# Minibinder design against a Holliday junction resolvase

The target is a Holliday junction resolvase from Nitrososphaerota, possibly a single domain of it.

Target sequence: MANSYVLGRSREHNLLNKLRTNGWFAIRGSGSKAGMVVVDGKKYFPIDIISVKKEKKKTIVWFIQVSKYLSDIDEIERKYLVKWAKKVGAEPVLAWTFEKRRKSNPKRGKWEFYNLISKKYIEINIKDSKK

Starting binder sequence: MSEELITIEFKGYRFVIPKSFYEQLYKDFERQFPGPISEDDLEILLTAVMAYAKFQGYSVEEVKQ

Co-folded model of the target and the binder:
Amino acid sequence: MANSYVLGRSREHNLLNKLRTNGWFAIRGSGSKAGMVVVDGKKYFPIDIISVKKEKKKTIVWFIQVSKYLSDIDEIERKYLVKWAKKVGAEPVLAWTFEKRRKSNPKRGKWEFYNLISKKYIEINIKDSKK
Amino acid sequence: MSEELITIEFKGYRFVIPKSFYEQLYKDFERQFPGPISEDDLEILLTAVMAYAKFQGYSVEEVKQ
Repeated sequence: MANSYVLGRSREHNLLNKLRTNGWFAIRGSGSKAGMVVVDGKKYFPIDIISVKKEKKKTIVWFIQVSKYLSDIDEIERKYLVKWAKKVGAEPVLAWTFEKRRKSNPKRGKWEFYNLISKKYIEINIKDSKK
Repeated sequence: MSEELITIEFKGYRFVIPKSFYEQLYKDFERQFPGPISEDDLEILLTAVMAYAKFQGYSVEEVKQ
């Protein structure tokens, strides 16, 4: 039986690697204690990944919350993801993948992204591997 | 025991951070972007350092001239 912590860590590792192969500098946000938020005695870690990419005219910073399902995002985590992204001029991004055991699912292994401020899905071509 | 601090000025901001904090980010950056650091690479690194400094609550202030 796969435990949910192990599966969640695997999803983060997968996204980190894909971001890096697509030109992003990407690091775990949860590696810093500063990312922890305490509300009513409960601990939250809203930022899973911080990534930075240079495009021709500007440098883009994403604060990313990784989830199995879009609906799994806690309202407090979403609130603080937005708050902290605004504080530093980053974009608050939700990222999820349909982790699949079905062989026929065309979205297997693909990541989807949503910007919480612009309210837009983000289309990026993330290559699965380099060969 | 006291942490050595460094001061970085970037894009009109001045931020004061522990040297060890900068060195951790630099080490991670070199691992991900091997080879000589271009001006574009430096902008990516310093943008990440500034975002992390603000996020961690280190001193970040606008420098006006």

Every structure and binding outcome here was predicted by computation, and none was measured.

## Step 1: Gln32 to Ile

Gln32, in the binder's first helix, lay against the target's Arg20 and Phe25 and hydrogen-bonded to the backbone of Ala26. Changing it to Ile was predicted to weaken binding, so the starting design remained the baseline. Ile kept the packing but could not make the hydrogen bond, and binder Arg31 now sat near the like-charged target Arg20. Both effects probably contributed.

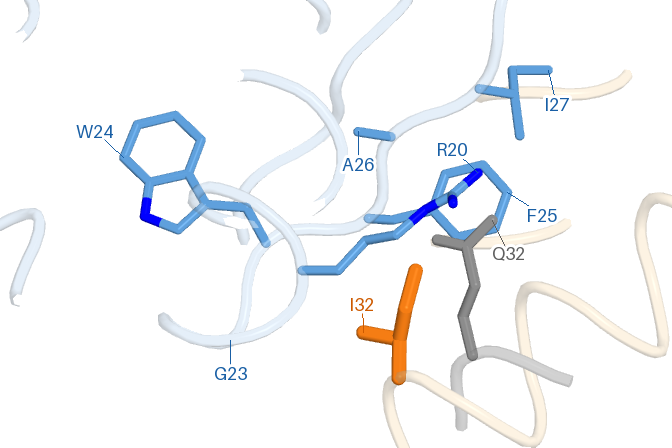
Gln32 to Ile beside target Arg20, Phe25 and Ala26, with the old side chain in gray, the new one in orange and target residues in blue. Dashes in these pictures mark polar contacts in a single prediction; the text counts only contacts that most of the models share.

## Step 2: Tyr52 to Phe

In the binder's second helix, Tyr52 touched target Ile27 and Ile50 and hydrogen-bonded to the Arg28 backbone. The change to Phe was predicted to be harmless but brought no gain, and the baseline stood. Phe retained only the Ile50 contact, which suggests that the tyrosine's hydroxyl had contributed little overall.

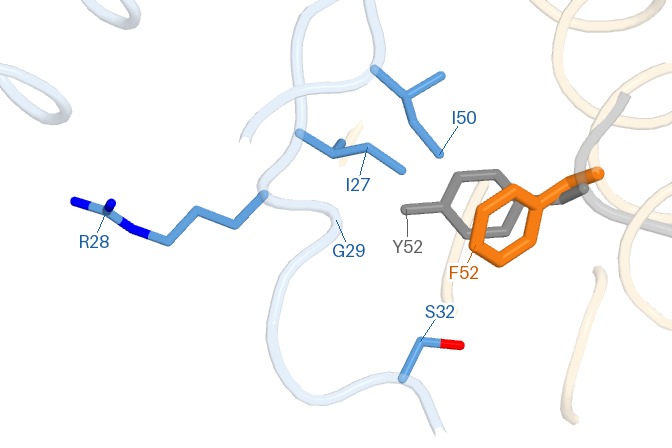
Tyr52 to Phe with target Ile27, Arg28 and Ile50.

## Step 3: Asp28 to Gln and Phe55 to Tyr

Binder Asp28, in the first helix, rested on target Phe25, while binder Phe55, in the second, met target Ala34, Gly35, Ile47 and Trp84. Changing them to Gln and Tyr was predicted to strengthen binding, and both changes entered the baseline.

Gln28 shifted to target Ile27. Tyr55 no longer touched Ala34, but kept the other packing and added a hydrogen bond to the Gly35 backbone. Removing a charge beside nonpolar surface may have helped, as may giving the ring a polar tip, but this step could not separate the two.

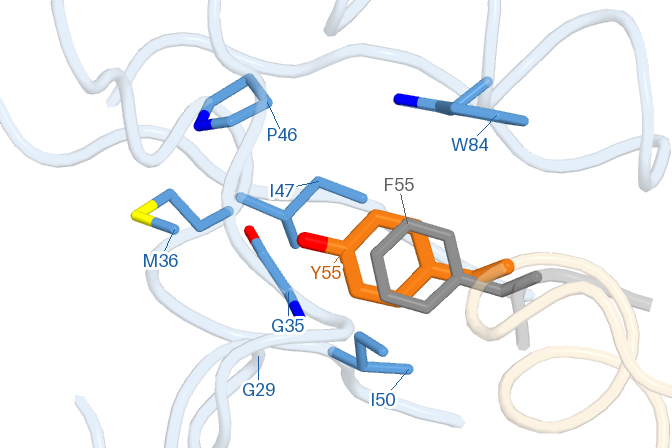
Phe55 to Tyr with target Gly35, Ile47 and Trp84.

## Step 4: Asp40 to Tyr and Ala51 to Gly

Two residues of the binder's second helix changed: Asp40, which touched target Lys54, became Tyr, and Ala51, which touched target Phe63, became Gly. The pair was predicted to destabilize the complex severely and was dropped. The binder could no longer be placed reliably on the target. Tyr removed an acid next to a lysine, and Gly removed a packing methyl group while making the helix more flexible. Either could have been responsible.

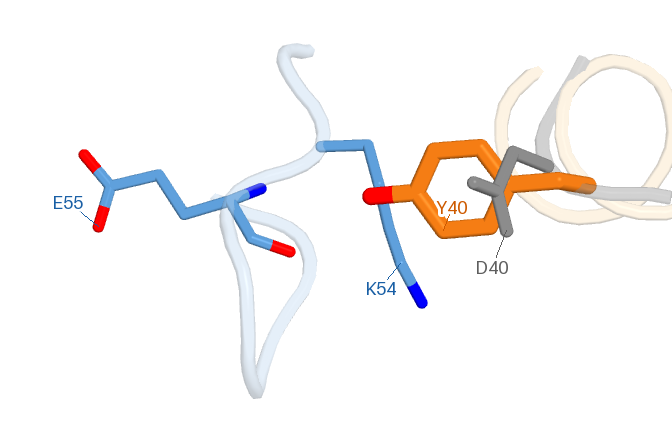
Asp40 to Tyr, overlaid on the baseline's pose, with target Lys54 and Glu55.

## Step 5: Gln28 to Tyr and Phe33 to Tyr

Binder Gln28 contacted target Ile27, and Phe33, in the loop between the binder's helices, lay on target Trp24 and Phe25. Tyr at both positions was predicted to be very harmful, and neither change was kept. No dependable binding arrangement emerged. The extra bulk at 28 or the added hydroxyl at 33 may have fitted poorly, but there were no reliable contacts to show which.

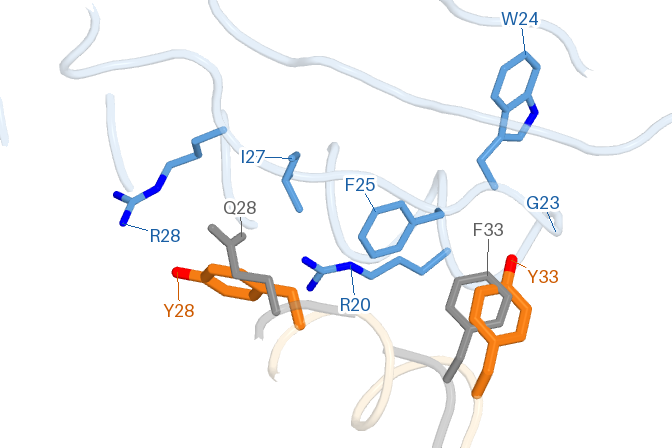
Phe33 to Tyr and Gln28 to Tyr with target Trp24, Phe25 and Ile27.

## Step 6: Ala51 to Glu

Binder Ala51, whose methyl group met target Phe63, was changed to Glu on its own. Binding was predicted to weaken sharply, and Ala stayed.

Glu touched target Val88 instead. Binder Phe33 and Tyr55 picked up contacts with target Gly23 and Ser32, respectively, but binder Gln32 lost a hydrogen bond to target Arg20, and binder Gln56 left target Ala34. A long, charged side chain probably suited this nonpolar spot badly and shifted the binder.

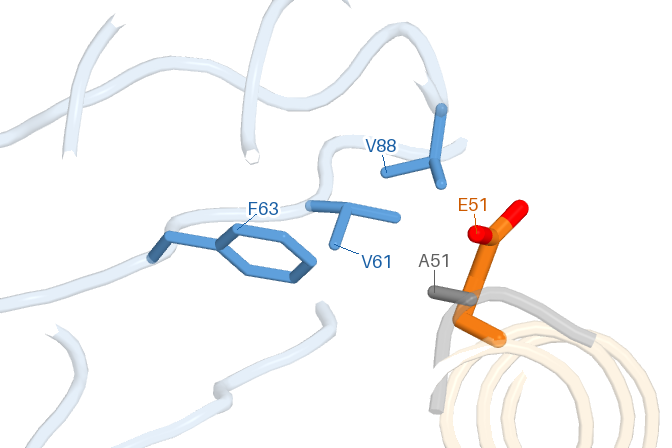
Ala51 to Glu with target Val61, Phe63 and Val88.

## Step 7: Tyr52 to Lys

In the current baseline, binder Tyr52 touched target Gly29 and Ile50 and hydrogen-bonded to the Gly29 backbone. Changing it to Lys was predicted to stabilize the complex, and Lys52 was carried forward.

Its hydrocarbon stem lay on target Ile50, and it hydrogen-bonded to the Arg28 backbone. A flexible chain with a charged tip may serve these two partners better than a rigid ring. The contacts alone did not explain the gain, since Tyr had made similar ones.

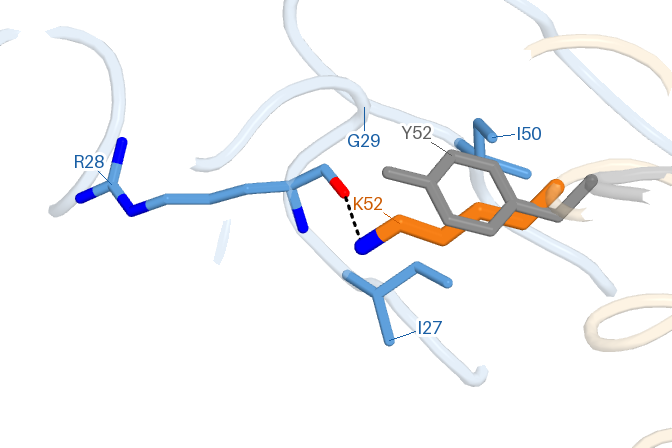
Tyr52 to Lys with target Arg28, Gly29 and Ile50.

## Step 8: Ala48 to Phe

Ala48, in the binder's second helix, touched target Phe25. With Phe in its place, predicted binding was about the same, so the baseline was retained. The ring reached target Phe25, Ile27, Ile50 and Val52. However, binder Ala51 lost target Phe63, and binder Lys52 lost both Ile50 and its hydrogen bond to Arg28. The new packing seems to have come at the expense of its neighbors.

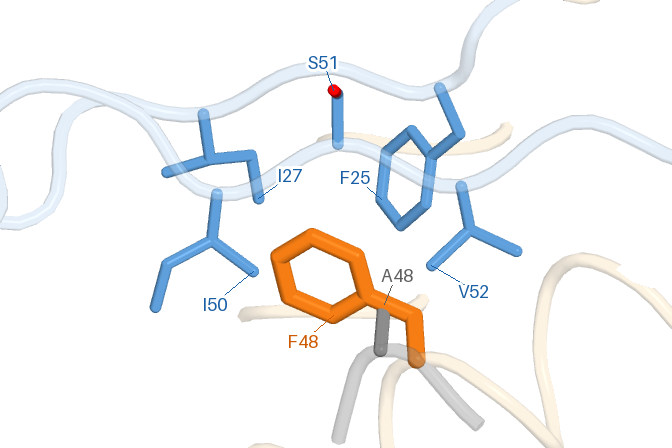
Ala48 to Phe with target Phe25, Ile27, Ile50 and Val52.

## Step 9: Leu25 to Phe and Asp40 to Gln

Leu25, in the binder's first helix, sat against target Ile27, and binder Asp40 formed a salt bridge with target Lys54. Changing them to Phe and Gln was predicted to be harmful, and the pair was set aside. The new ring touched target Phe25 as well as Ile27, while Gln40 stayed beside Lys54 without a salt bridge. The lost charge pair was a plausible cause, although crowding by the ring could not be excluded.

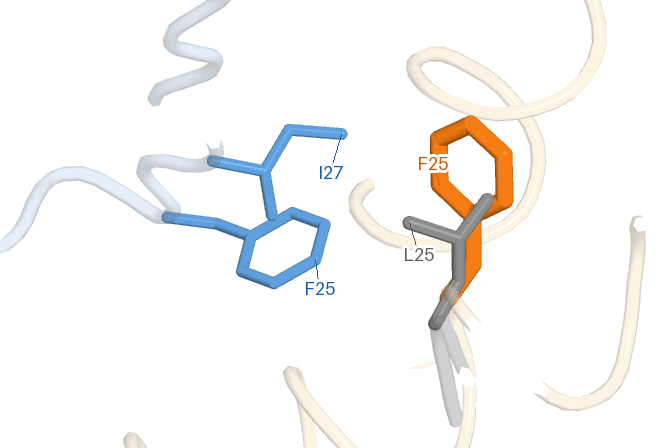
Leu25 to Phe with target Phe25 and Ile27.

## Step 10: Ile44 to Val and Ala48 to Gly

In the binder's second helix, Ile44 contacted target Phe25, Val52 and Lys54, and Ala48 contacted Phe25. Trimming them to Val and Gly was predicted to strengthen binding, and both joined the baseline.

Val44 kept the same partners, while Gly48 only grazed the target. Binder Leu45 now reached target Phe25 and binder Lys52 reached target Ile27, though binder Gln28 lost a contact with Phe25. The smaller side chains may have let the helix settle closer to the target's strands. Neither change was tested alone.

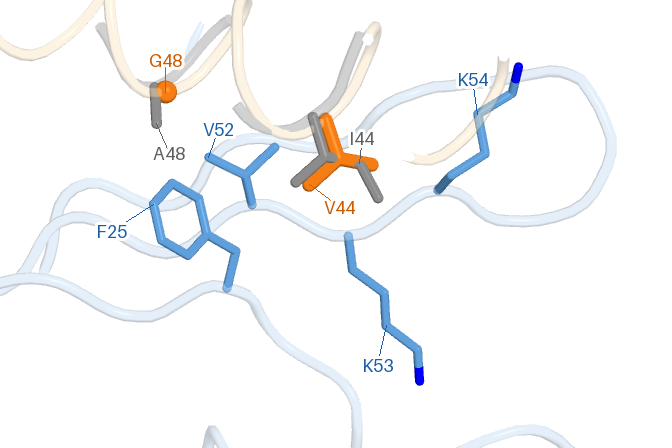
Ile44 to Val and Ala48 to Gly with target Phe25, Val52 and Lys54.

## Step 11: Gln32 to Arg and Asp40 to Pro

Binder Gln32, still touching target Arg20 and Phe25 and bonded to the Ala26 backbone, became Arg. Binder Asp40, the salt-bridge partner of target Lys54, became Pro. Together they were predicted to destabilize the complex, and neither was adopted.

Arg32 touched only the like-charged target Arg20, and Pro40 had no lasting contact. Binder Gln28 gained a hydrogen bond to Arg20, while binder Phe33 lost target Gly23. Each change removed a polar interaction, so both may have played a part.

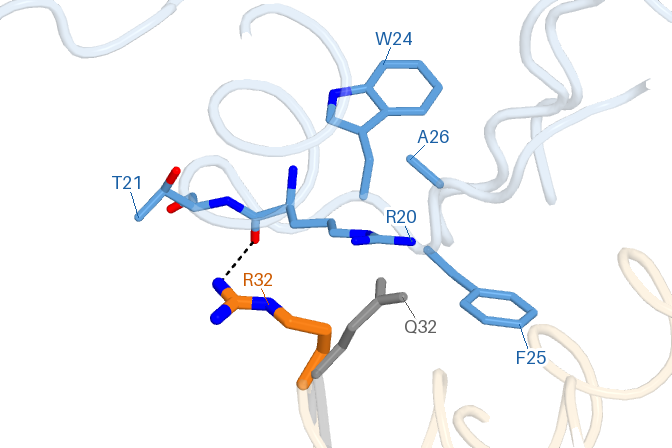
Gln32 to Arg with target Arg20, Phe25 and Ala26.

## Step 12: Phe33 to Leu and Lys52 to Thr

Binder Phe33 covered target Gly23, Trp24 and Phe25, and binder Lys52 touched target Ile27 and Ile50 while bonding to the Arg28 backbone. Changing them to Leu and Thr was predicted to weaken binding greatly, and the baseline stood. Leu33 made no consistent contact, and Thr52 kept only Ile50. Both replacements probably lacked the reach of the originals, though their shares of the loss were unknown.

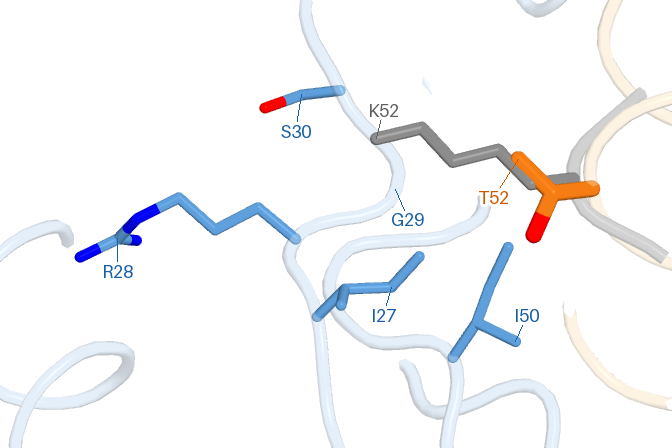
Lys52 to Thr with target Ile27, Arg28 and Ile50.

## Step 13: Phe33 to Leu and Tyr55 to Phe

Binder Phe33, on target Gly23, Trp24 and Phe25, again became Leu. This time binder Tyr55, which met target Gly29, Gly35, Ile47 and Trp84, also reverted to Phe. The predicted result was a much less stable complex, and both changes were discarded.

Leu33 again failed to engage, and Phe55 lost Gly29. Binder Ala51 and Lys52 also lost target Phe63 and Ile27, respectively. Because Phe55 had been accommodated in the starting design, Leu33 was the likelier cause, though it was not isolated.

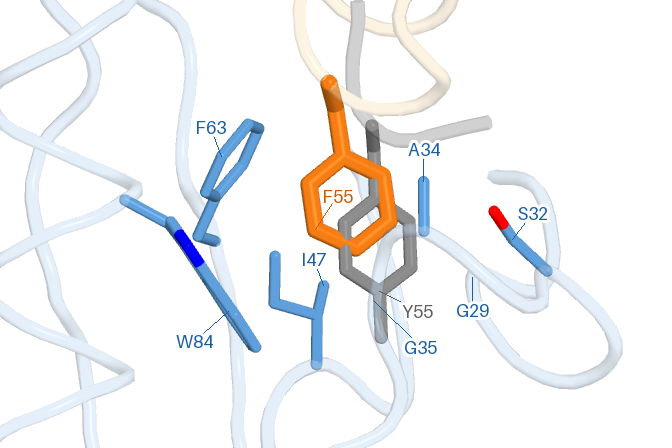
Tyr55 to Phe with target Gly29, Gly35, Ile47 and Trp84.

## Step 14: Tyr55 to Lys

Binder Tyr55, lying among target Gly29, Gly35, Ile47 and Trp84, was changed to Lys alone. This was predicted to be highly harmful, so Tyr stayed. The model gave no trustworthy placement for the binder. Both Phe and Tyr had fitted here, suggesting that this largely nonpolar site needs a broad ring that a slender, charged chain cannot replace.

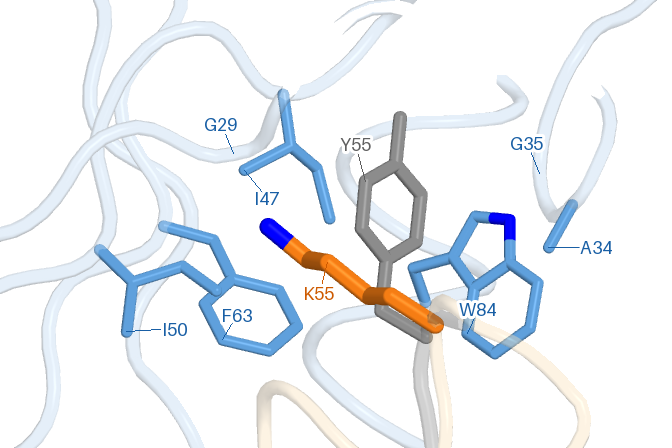
Tyr55 to Lys, overlaid on the baseline's pose, with target Gly35, Ile47 and Trp84.

## Step 15: Phe33 to Ile and Glu43 to Arg

Binder Phe33, on target Gly23, Trp24 and Phe25, became Ile. Glu43, in the binder's second helix, formed a salt bridge with target Lys54 and a hydrogen bond with Thr59, and it became Arg. A large loss of binding was predicted, and the baseline was kept.

Neither new residue held a contact. The salt bridge from binder Asp40 to target Lys54 also disappeared, as did the contact between binder Ala51 and target Phe63. Charge reversal beside the lysine and loss of the loop's ring were both credible causes.

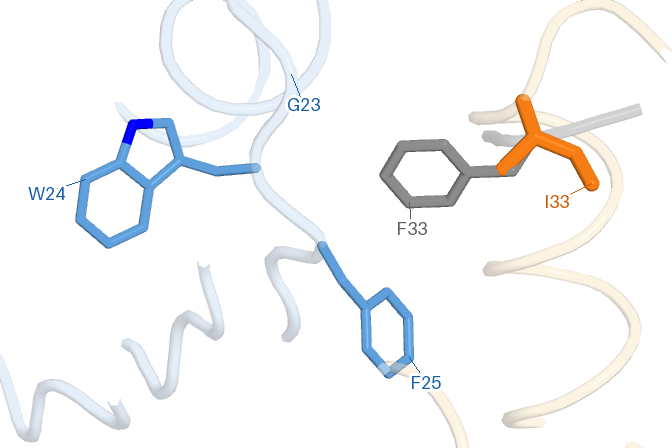
Phe33 to Ile with target Gly23, Trp24 and Phe25.

## Step 16: Leu25 to Ile and Lys52 to Arg

Binder Leu25 touched target Ile27, and binder Lys52 engaged target Ile27, Ile50 and the Arg28 backbone. The conservative changes to Ile and Arg were predicted to weaken binding and were not retained.

Ile25 moved to target Phe25, which binder Leu45 no longer touched. Arg52 kept the hydrogen bond and Ile50 but lost Ile27. Binder Gln28 and Gln56 gained contacts with target Ile27 and Ala34, respectively. This reshuffling offered no clear explanation for the decline.

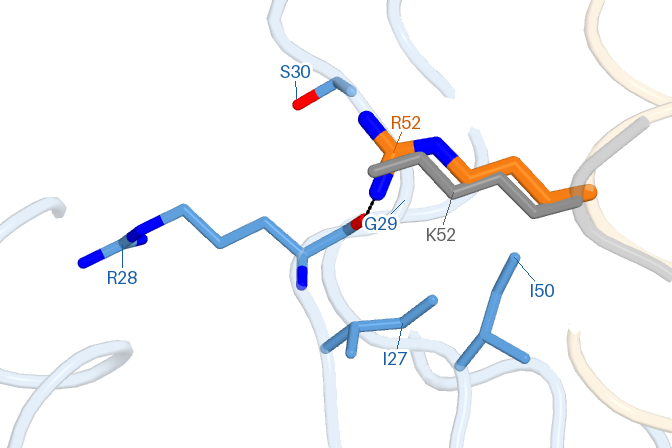
Lys52 to Arg with target Ile27, Arg28 and Ile50.

## Step 17: Lys54 to Thr

The binder's own Lys54, in its second helix, rested against target Val88. Changing it to Thr was predicted to be helpful, and the change entered the baseline. Thr kept Val88 and also touched target Lys87. A short, neutral side chain probably fitted this target helix better and avoided placing a positive charge near Lys87.

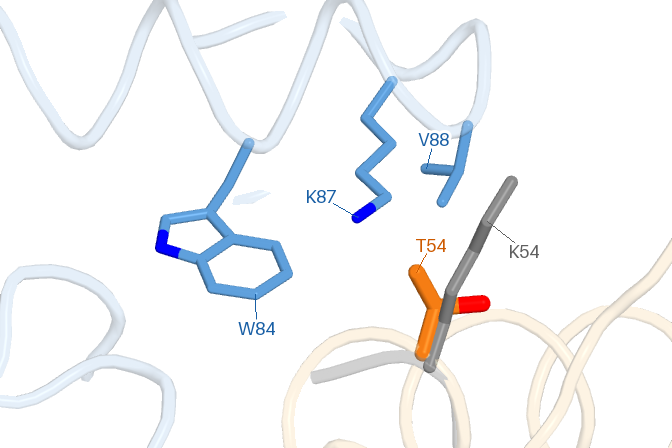
Lys54 to Thr with target Trp84, Lys87 and Val88.

## The resulting design

The best design was the baseline after step 17, which combined Asp28 to Gln, Ile44 to Val, Ala48 to Gly, Tyr52 to Lys, Lys54 to Thr and Phe55 to Tyr. It was predicted to bind far more strongly than the starting design, with a confidently modelled interface.

Final binder sequence: MSEELITIEFKGYRFVIPKSFYEQLYKQFERQFPGPISEDDLEVLLTGVMAKATYQGYSVEEVKQ

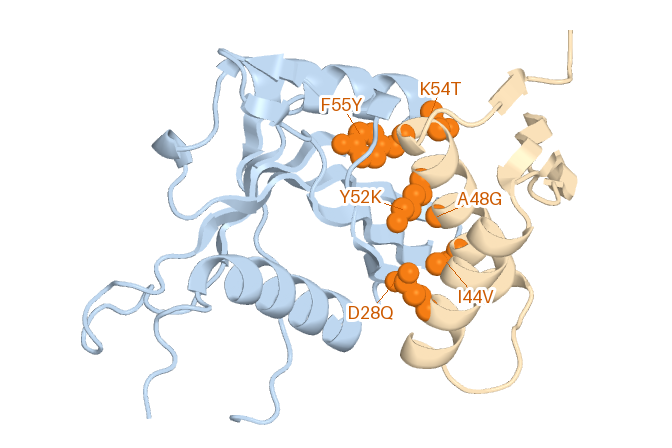
The final complex, with the target in pale blue, the binder in pale orange and side chains that differ from the start as orange spheres.

## What this target wants from a binder

The predictions favored nonpolar cover for the target's strands. Binder Phe29, Phe33, Val44 and Leu45 gathered around target Phe25, binder Leu25 met target Ile27, and binder Thr47 met target Val52 and Thr59. Phe looked the safest choice at 33, since every variant lacking it fared much worse, although each carried a second change.

Along the binder's second helix, the predictions favored an aromatic ring at 55 against target Gly35, Ile47 and Trp84. In the final model, Tyr55 also hydrogen-bonded to the backbone at target Ser32 and Ile47. The other preferred residues were Ala at 51 against target Phe63, Lys at 52 between target Ile50 and the Arg28 backbone, and a short, neutral Thr at 54 beside target Lys87. Val44 and Gly48 were favored as a pair, while extra bulk at 48 brought no gain.

Among polar contacts, the predictions favored Gln at binder position 32 for the target's Ala26 backbone, and acids at 40 and 43 for target Lys54, though the acids were only replaced in paired changes. They argued against Glu at 51, Lys at 55 and, less directly, positive charge facing target Arg20, Lys54 or Lys87.